# Fitting a nanobody to a helical face of EthD

This site on the ethyl tert-butyl ether degradation protein EthD from Spongiibacteraceae posed a mixed chemical problem. Aromatic and aliphatic side chains lay close to charged ones, so a binder had to cover nonpolar surface without stranding charges away from water. Every structure and binding effect described here was computed, and none was measured.

Target sequence: MIKVSLMYPYSPDGKFDHEYYKNRHLPLIQEKMGRSCLKYTIDRGVCGDAPNTNPLYIACCHIYSDSIESFYAGFGPRRREIIADVIHYTNISPQMQISDVV

Starting nanobody: QVQLQESGGGLVQPGGSLRLSCAASGSTISNYWVGWYRQAPGKQREQVATIYPFDITNYADSVKGRFTISRDNAKNTVYLQMNSLKPEDTAVYYCNAIKPLSFLTEEESWGQGTQVTVSS

Here is the predicted structure of the unmutated complex.
């Protein structure tokens, strides 16, 4: 099983609509990817390593797939539709990492 | 920037076969998303077949089971094997290569196109 992490860095000028992300964008990803998206989780950033600091990421999501092959099979054909929706909730460019779940 | 050159088009009878080639130069194509698109006169350009990393493929419903996309990284070339051709497959076929740079950004290149005509 692999996990695709999309992490939106915190920025003083960054805008992020958490309600749209949770209620519209991630459901869109699930719809478009079908069975290739086994599940997803969504994080709202709270703080960094030290108390009373800004979080490193204002928001994250994690998309779980059986394999990298399964992920690309679900995401590849639908990528442009999914990324076209990003402007509706943020002006932040995410960082992306694919990991094995060990 | 990758440069793409299609070849292998021509005139063929219904039920016939053709193999299209998309030869890439200027960059290695192995990490590109490569697809075949087609455009008939007076119609919009439509996706036919795409090959993604790990040789994951996707096909339009109208060609599924008849067309096969494949990649030869050693030759820096993508192929479209077209079998059981029908008059409605008549179009200019274009090769497209997308290099994802990030989640949100990409570089896109198109070939010049090759004509496929299926006629009795």
């Amino acid at each position: 099983m692999i996990k695709v992490s999309l992490m939106y860095p915190y920025s003083p000028d960054g805008k992020f609509d958490h309600e749209y992300y949770k209620n519209r964008h991630l459901p869109l990803i699930q719809e478009k990817m079908g069975r290739s998206c086994l599940k997803y989780t969504i994080d709202r950033g709270v703080c960094g390593d030290a108390p009373n600091t800004n979080p490193l990421y204002i928001a994250c999501c994690h998309i779980y797939s059986d394999s990298i092959e399964s992920f690309y099979a679900g995401f590849g054909p639908r990528r442009r539709e999914i990324i076209a929706d990003v402007i509706h909730y943020t002006n932040i460019s995410p960082q992306m990492q694919i990991s094995d779940v060990v | 920037q990758v440069q793409l050159q299609e070849s292998g088009g021509g005139l063929v009878q219904p039920g016939g076969s053709l193999r299209l080639s998309c030869a890439a130069s200027g960059s290695t194509i192995s990490n590109y998303w490569v697809g075949w698109y087609r455009q008939a006169p007076g119609k919009q350009r439509e996706q036919v077949a795409t090959i993604y990393p790990f040789d994951i493929t996707n096909y339009a419903d109208s060609v599924k089971g008849r067309f096969t996309i494949s990649r030869d990284n050693a030759k820096n070339t993508v192929y479209l094997q077209m079998n059981s051709l029908k008059p409605e497959d008549t179009a200019v076929y274009y090769c497209n290569a997308i290099k994802p740079l990030s989640f949100l950004t990409e570089e896109e290149s198109w070939g010049q196109g090759t004509q496929v005509t299926v006629s009795s």

Numbering runs sequentially along each chain and follows no antibody scheme. Each mutant was made from the best design so far, called the parent, and compared with it. Mutations were carried forward only where stated.

## CDR3 and the loops beside it

The first mutation was P to I at position 100 in CDR3, where proline only grazed target R79. Predicted binding was weaker than the parent's. The isoleucine reached target I83, but binder F103 lost that contact, and binder S102 and F103 lost their backbone hydrogen bonds to target R79. Proline may have held this version of the loop in a useful shape.

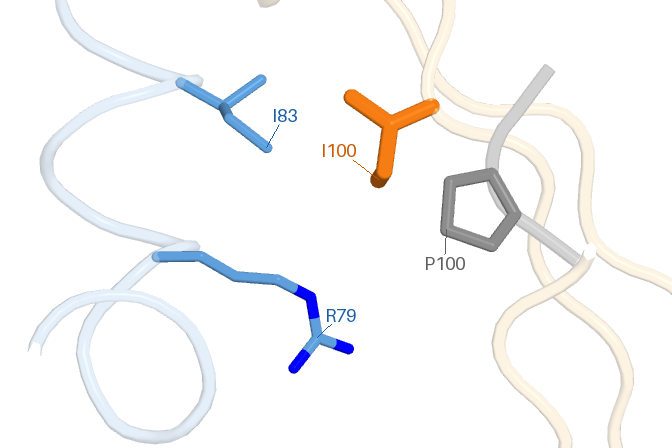
P to I at position 100, with the old side chain gray, the new one orange, and target R79 and I83 blue. Throughout, dashed lines are the polar contacts of just the one model drawn; only those that persist from model to model count as bonds in the text.

A CDR2 mutant combined Y to T at position 52, I to S at position 56 and N to V at position 58. On the target, the tyrosine had covered G76 and P77, the isoleucine E69 and A73, and the asparagine P77. The modelled complex appeared far less stable than the parent's. No reliable pose emerged, so lost packing surface was only a plausible cause, and no single mutation could be blamed.

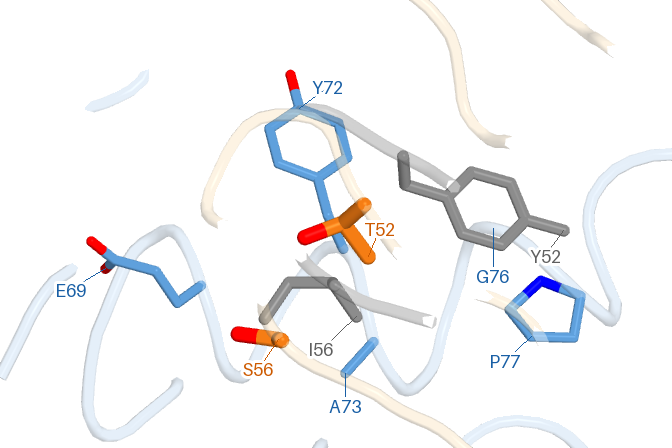
I to S at position 56 and Y to T at position 52, with target E69, A73, G76 and P77.

F to M at position 103 changed a CDR3 residue that lay against target L6, F75, I83 and P94 and hydrogen bonded through its backbone to target R79. The mutant was predicted to perform far worse than the parent. Its placement was uncertain, but this nonpolar patch probably suited a broad, rigid ring better than a flexible chain.

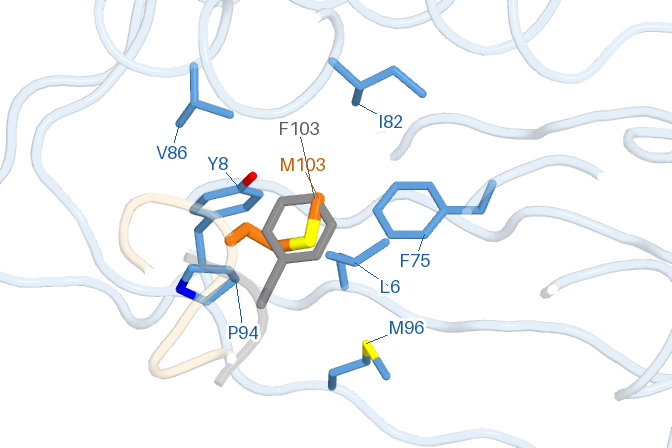
F to M at position 103, among target L6, F75, P94 and M96.

Next came W to Y at position 33, P to I at position 100 and F to Y at position 103. The CDR1 tryptophan had touched target Y72, F75, G76 and R79, while the proline brushed R79 and the phenylalanine occupied the nonpolar patch. Computed binding was far stronger than the parent's, and all three mutations were carried forward.

Binder Y33 and I100 both rested against target R79. Binder Y103 kept the phenylalanine's contacts and added target M96, although binder S102 and T105 lost backbone hydrogen bonds to R79. Credit could not be assigned to one mutation. Since I100 had been unfavorable alone, either its effect depended on its neighbors or the other changes outweighed it.

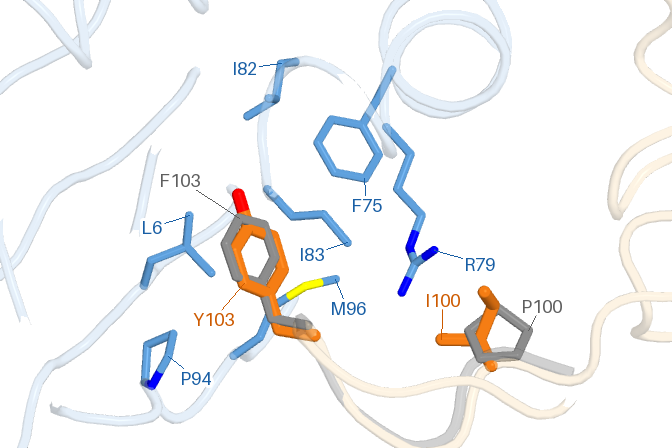
F to Y at position 103 and P to I at position 100, with target F75, R79, I83 and M96.

## The arginine pair and the surfaces on either side

F replaced E at position 106 in the next mutant, removing a CDR3 glutamate that formed salt bridges with target R79 and R80. Carrying this mutation, the computed complex looked far less stable than the parent's. It had no dependable pose. The likely cost was the loss of a negative charge beside two arginines.

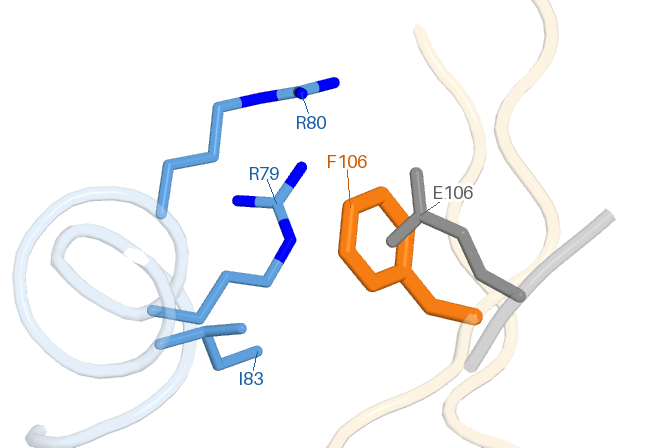
E to F at position 106, beside target R79, R80 and I83.

F to Y at position 54 added a hydroxyl to a CDR2 ring lying against target I68, E69 and Y72. In the prediction this mutant performed better than the parent, and it became the new parent. The ring kept the same partners, so the contacts did not explain the gain. A hydroxyl may simply have suited a partly polar setting.

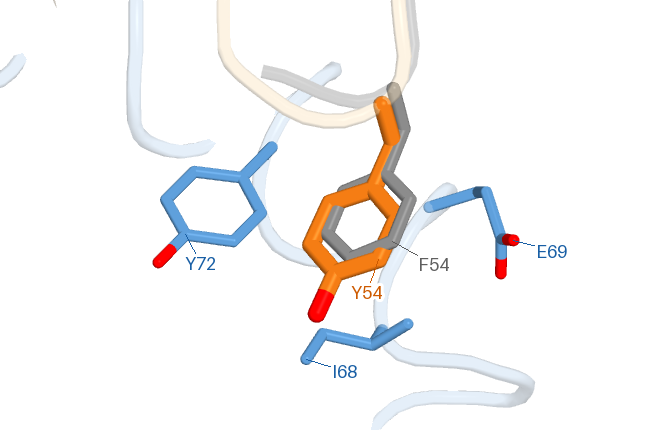
F to Y at position 54, with target I68, E69 and Y72.

Another mutant joined Y to N at position 33, I to M at position 56 and E to K at position 108. The tyrosine had touched target G76 and R79, the isoleucine target E69, Y72 and A73, and the glutamate had paired with target R80. Binding was predicted to be far weaker than the parent's.

Binder N33 and K108 found no lasting partner, and M56 retained only target A73. Binder N58 left target P77, while binder T105 regained its backbone hydrogen bond to target R79. Reduced packing and a positive charge near the arginines could both have contributed.

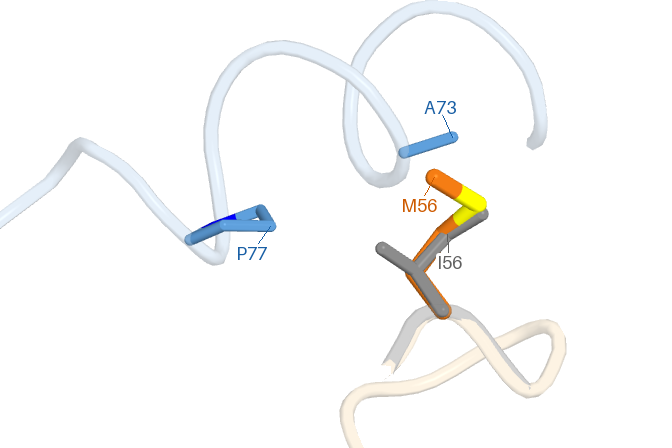
I to M at position 56 near target A73 and P77, with the old binder laid onto the new pose.

L to E at position 104 altered a CDR3 leucine nestled against target I83, V86, S93 and P94. The predicted complex appeared much less stable than the parent's. The glutamate hydrogen bonded to S93 but gave up the other partners, and binder I56 lost target Y72. A polar bond apparently could not repay the lost hydrophobic packing and the cost of stripping water from a carboxylate.

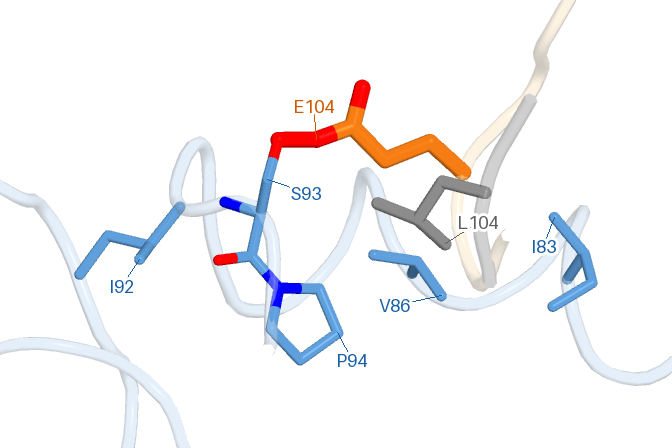
L to E at position 104, with target I83, V86, S93 and P94.

E to D at position 106 shortened the side chain that leaned on target R79 and paired with both R79 and R80. The mutant was computed to perform far worse than the parent. Aspartate kept only the salt bridge to R79. With the charge unchanged, this suggested that glutamate's extra methylene supplied the reach to engage both arginines.

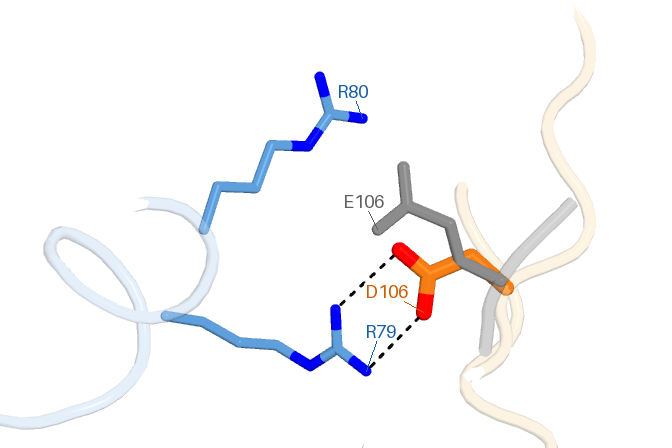
E to D at position 106, facing target R79 and R80.

## Binder tyrosines and the charged center

Y to Q at position 52, Y to I at position 54 and Y to M at position 103 were made together. These rings had respectively covered target G76 and P77, target I68, E69 and Y72, and the nonpolar patch around target F75. Modelled binding was far weaker than the parent's. No trustworthy arrangement was found. The result fitted a preference for rings, though methionine at 103 had already fared badly alone and might have sufficed.

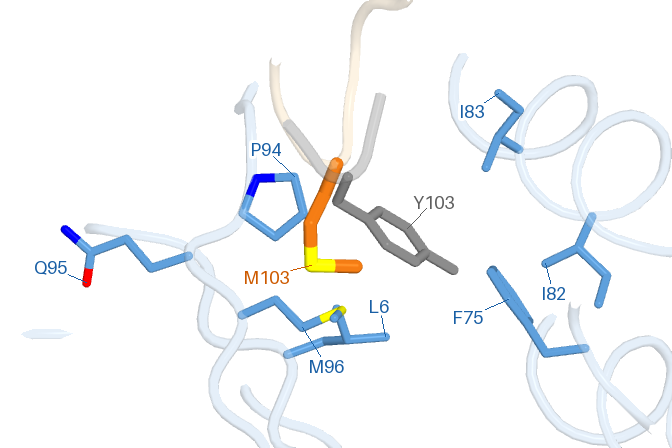
Y to M at position 103 near target L6, F75, I83 and M96, with the mutant laid onto the earlier design's pose.

E to L at position 106 put a neutral, branched side chain in place of the partner of target R79 and R80. The complex was predicted to be far less stable than the parent's. Its geometry remained unresolved. Taken with phenylalanine and aspartate, leucine suggested that this position needed charge and length together.

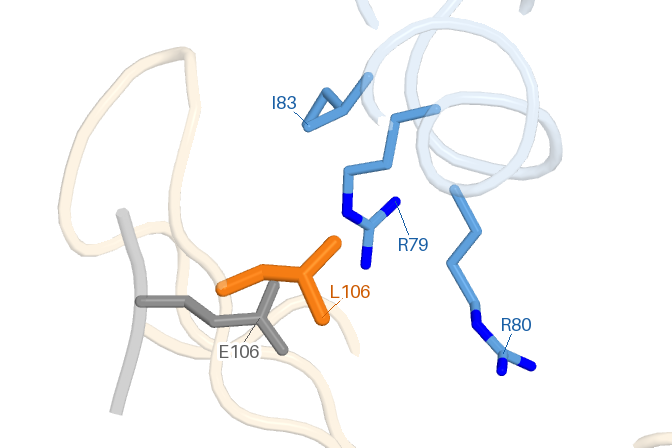
E to L at position 106, with target R79, R80 and I83.

Y to H at position 54 changed the ring resting on target I68, E69 and Y72. The mutant performed worse than the parent in the calculation. Histidine held I68 and Y72 but lost E69, perhaps because its smaller, more polar ring covered this surface less well than either phenylalanine or tyrosine.

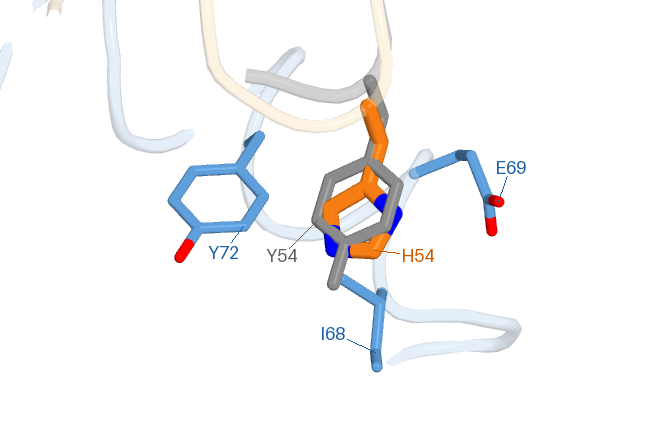
Y to H at position 54, against target I68, E69 and Y72.

Y to D at position 33 placed an acid where the ring had met target G76 and R79. Predicted binding was much weaker than the parent's. Aspartate did form a salt bridge with R79, and binder Y103 gained target V86. However, binder N58, Y103 and L104 lost target P77, M96 and I83, respectively. The ring probably helped seat the neighboring loops in a way that an ion pair could not.

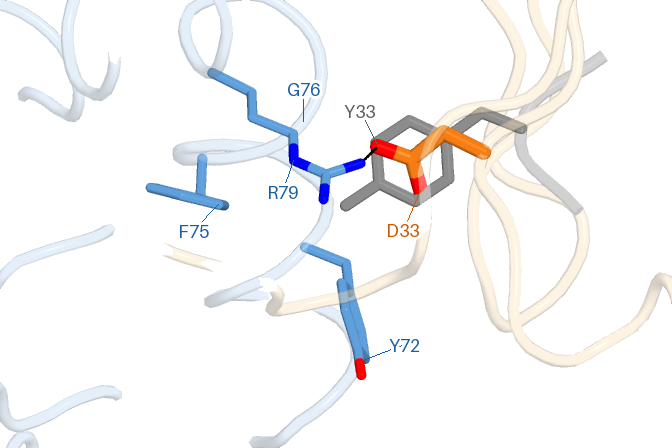
Y to D at position 33, with target Y72, F75, G76 and R79.

## CDR1 and CDR2 along the helical face

The next combination was Y to W at position 33, I to F at position 98 and E to S at position 106. The tyrosine had contacted target G76 and R79, the CDR3 isoleucine had skimmed target R80, and the glutamate had bridged both arginines. The modelled complex looked far less stable than the parent's.

The pose shifted, with binder W33 on target Y72, F75 and R79, and binder F98 on target R79 and I83. Binder S106 made no persistent contact, and CDR2 slid off target A73 and P77. The added aromatic packing seemingly failed to offset the lost salt bridges, although the effects could not be separated.

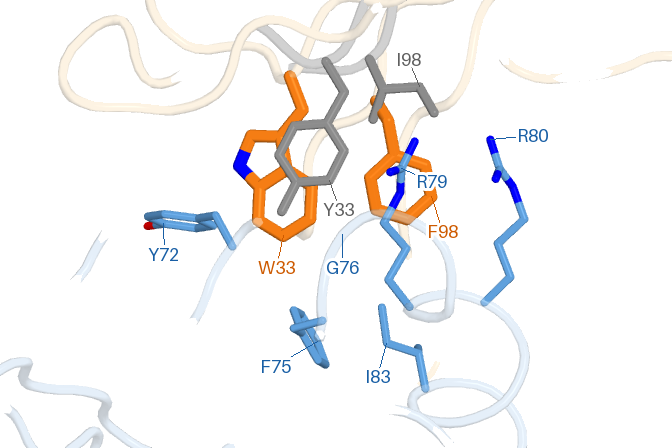
Y to W at position 33 and I to F at position 98, with target Y72, F75, R79 and I83.

Y to K at position 52 replaced the ring lying over target G76 and P77. This mutant was predicted to fare far worse than the parent. It could not be placed with confidence. Glycine and proline offer a shallow surface that suits a flat ring, and lysine probably covered it poorly while adding an unhelpful charge.

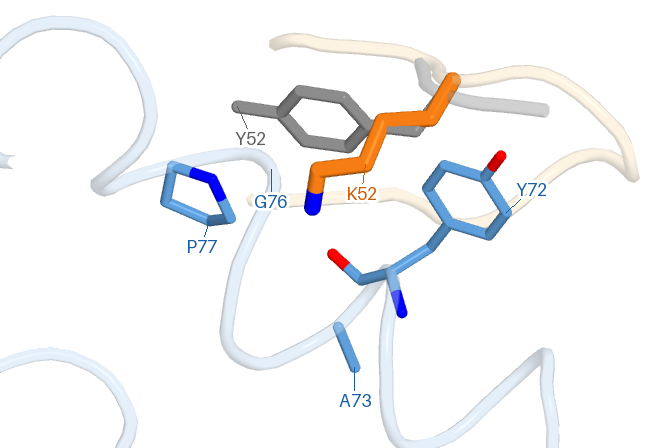
Y to K at position 52 near target G76 and P77, with the mutant laid onto the earlier design's pose.

I to V at position 56 trimmed one carbon from a side chain touching target E69, Y72 and A73. Computed binding was stronger than the parent's, and the mutation was kept. Valine touched the same residues, leaving the gain unexplained by contacts. It may have fitted more easily while preserving a branched, nonpolar shape that serine and methionine lacked.

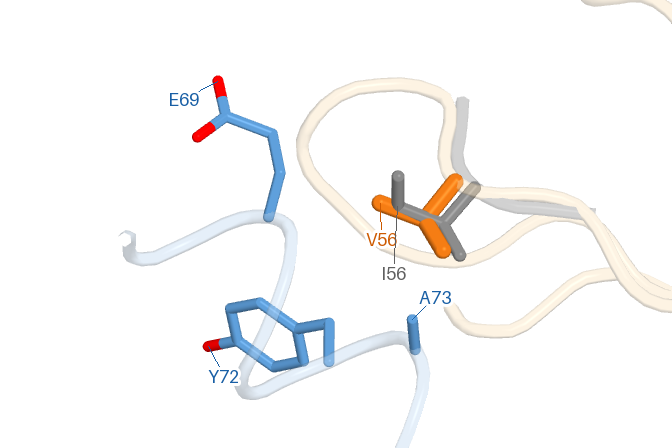
I to V at position 56, beside target E69, Y72 and A73.

Y to W at position 33 was then combined with T to E at position 105 and E to D at position 106. The tyrosine had lain on target G76 and R79, the threonine had only brushed R79, and the glutamate had paired with target R79 and R80. The predicted complex appeared far less stable than the parent's.

Binder W33 spread over target Y72, F75, G76 and R79, but neither new acid held a partner. Binder Y52 traded target P77 for Y72, and binder Y54 lost target I68 and E69. Aspartate at 106 had been costly alone, so tryptophan could not be singled out.

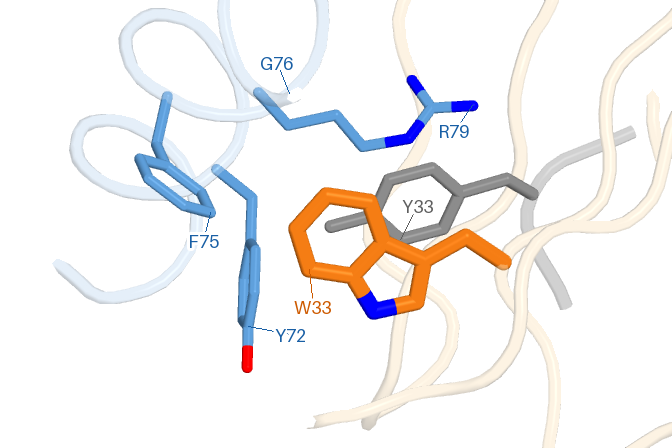
Y to W at position 33, with target Y72, F75, G76 and R79.

## The whole interface

The best design overall carried W to Y at position 33, F to Y at position 54, I to V at position 56, P to I at position 100 and F to Y at position 103. It was predicted to bind far better than the starting nanobody, with a confidently modelled interface.

Final sequence: QVQLQESGGGLVQPGGSLRLSCAASGSTISNYYVGWYRQAPGKQREQVATIYPYDVTNYADSVKGRFTISRDNAKNTVYLQMNSLKPEDTAVYYCNAIKILSYLTEEESWGQGTQVTVSS

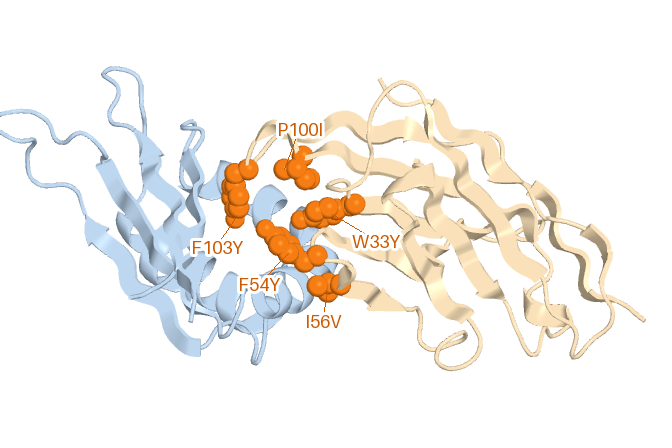
The final complex, with the target pale blue, the binder pale orange, and side chains that differ from the start as orange spheres.

In CDR3, the predictions favored an aromatic ring at binder position 103 against target L6, F75, I83, P94 and M96, with a nonpolar side chain such as leucine beside it at 104. They also favored glutamate at 106, long enough to reach both target R79 and R80. Binder E108 and I100 contacted these arginines too, though neither was shown to help on its own.

Along the helical face, the predictions favored tyrosines at binder positions 33, 52 and 54, and a compact valine at 56. They disfavored replacing the rings with small or flexible side chains, putting an acid at 104, and shortening or neutralizing the acid at 106. Trading established packing for a new salt bridge or hydrogen bond, as at 33 and 104, was predicted to be a poor exchange.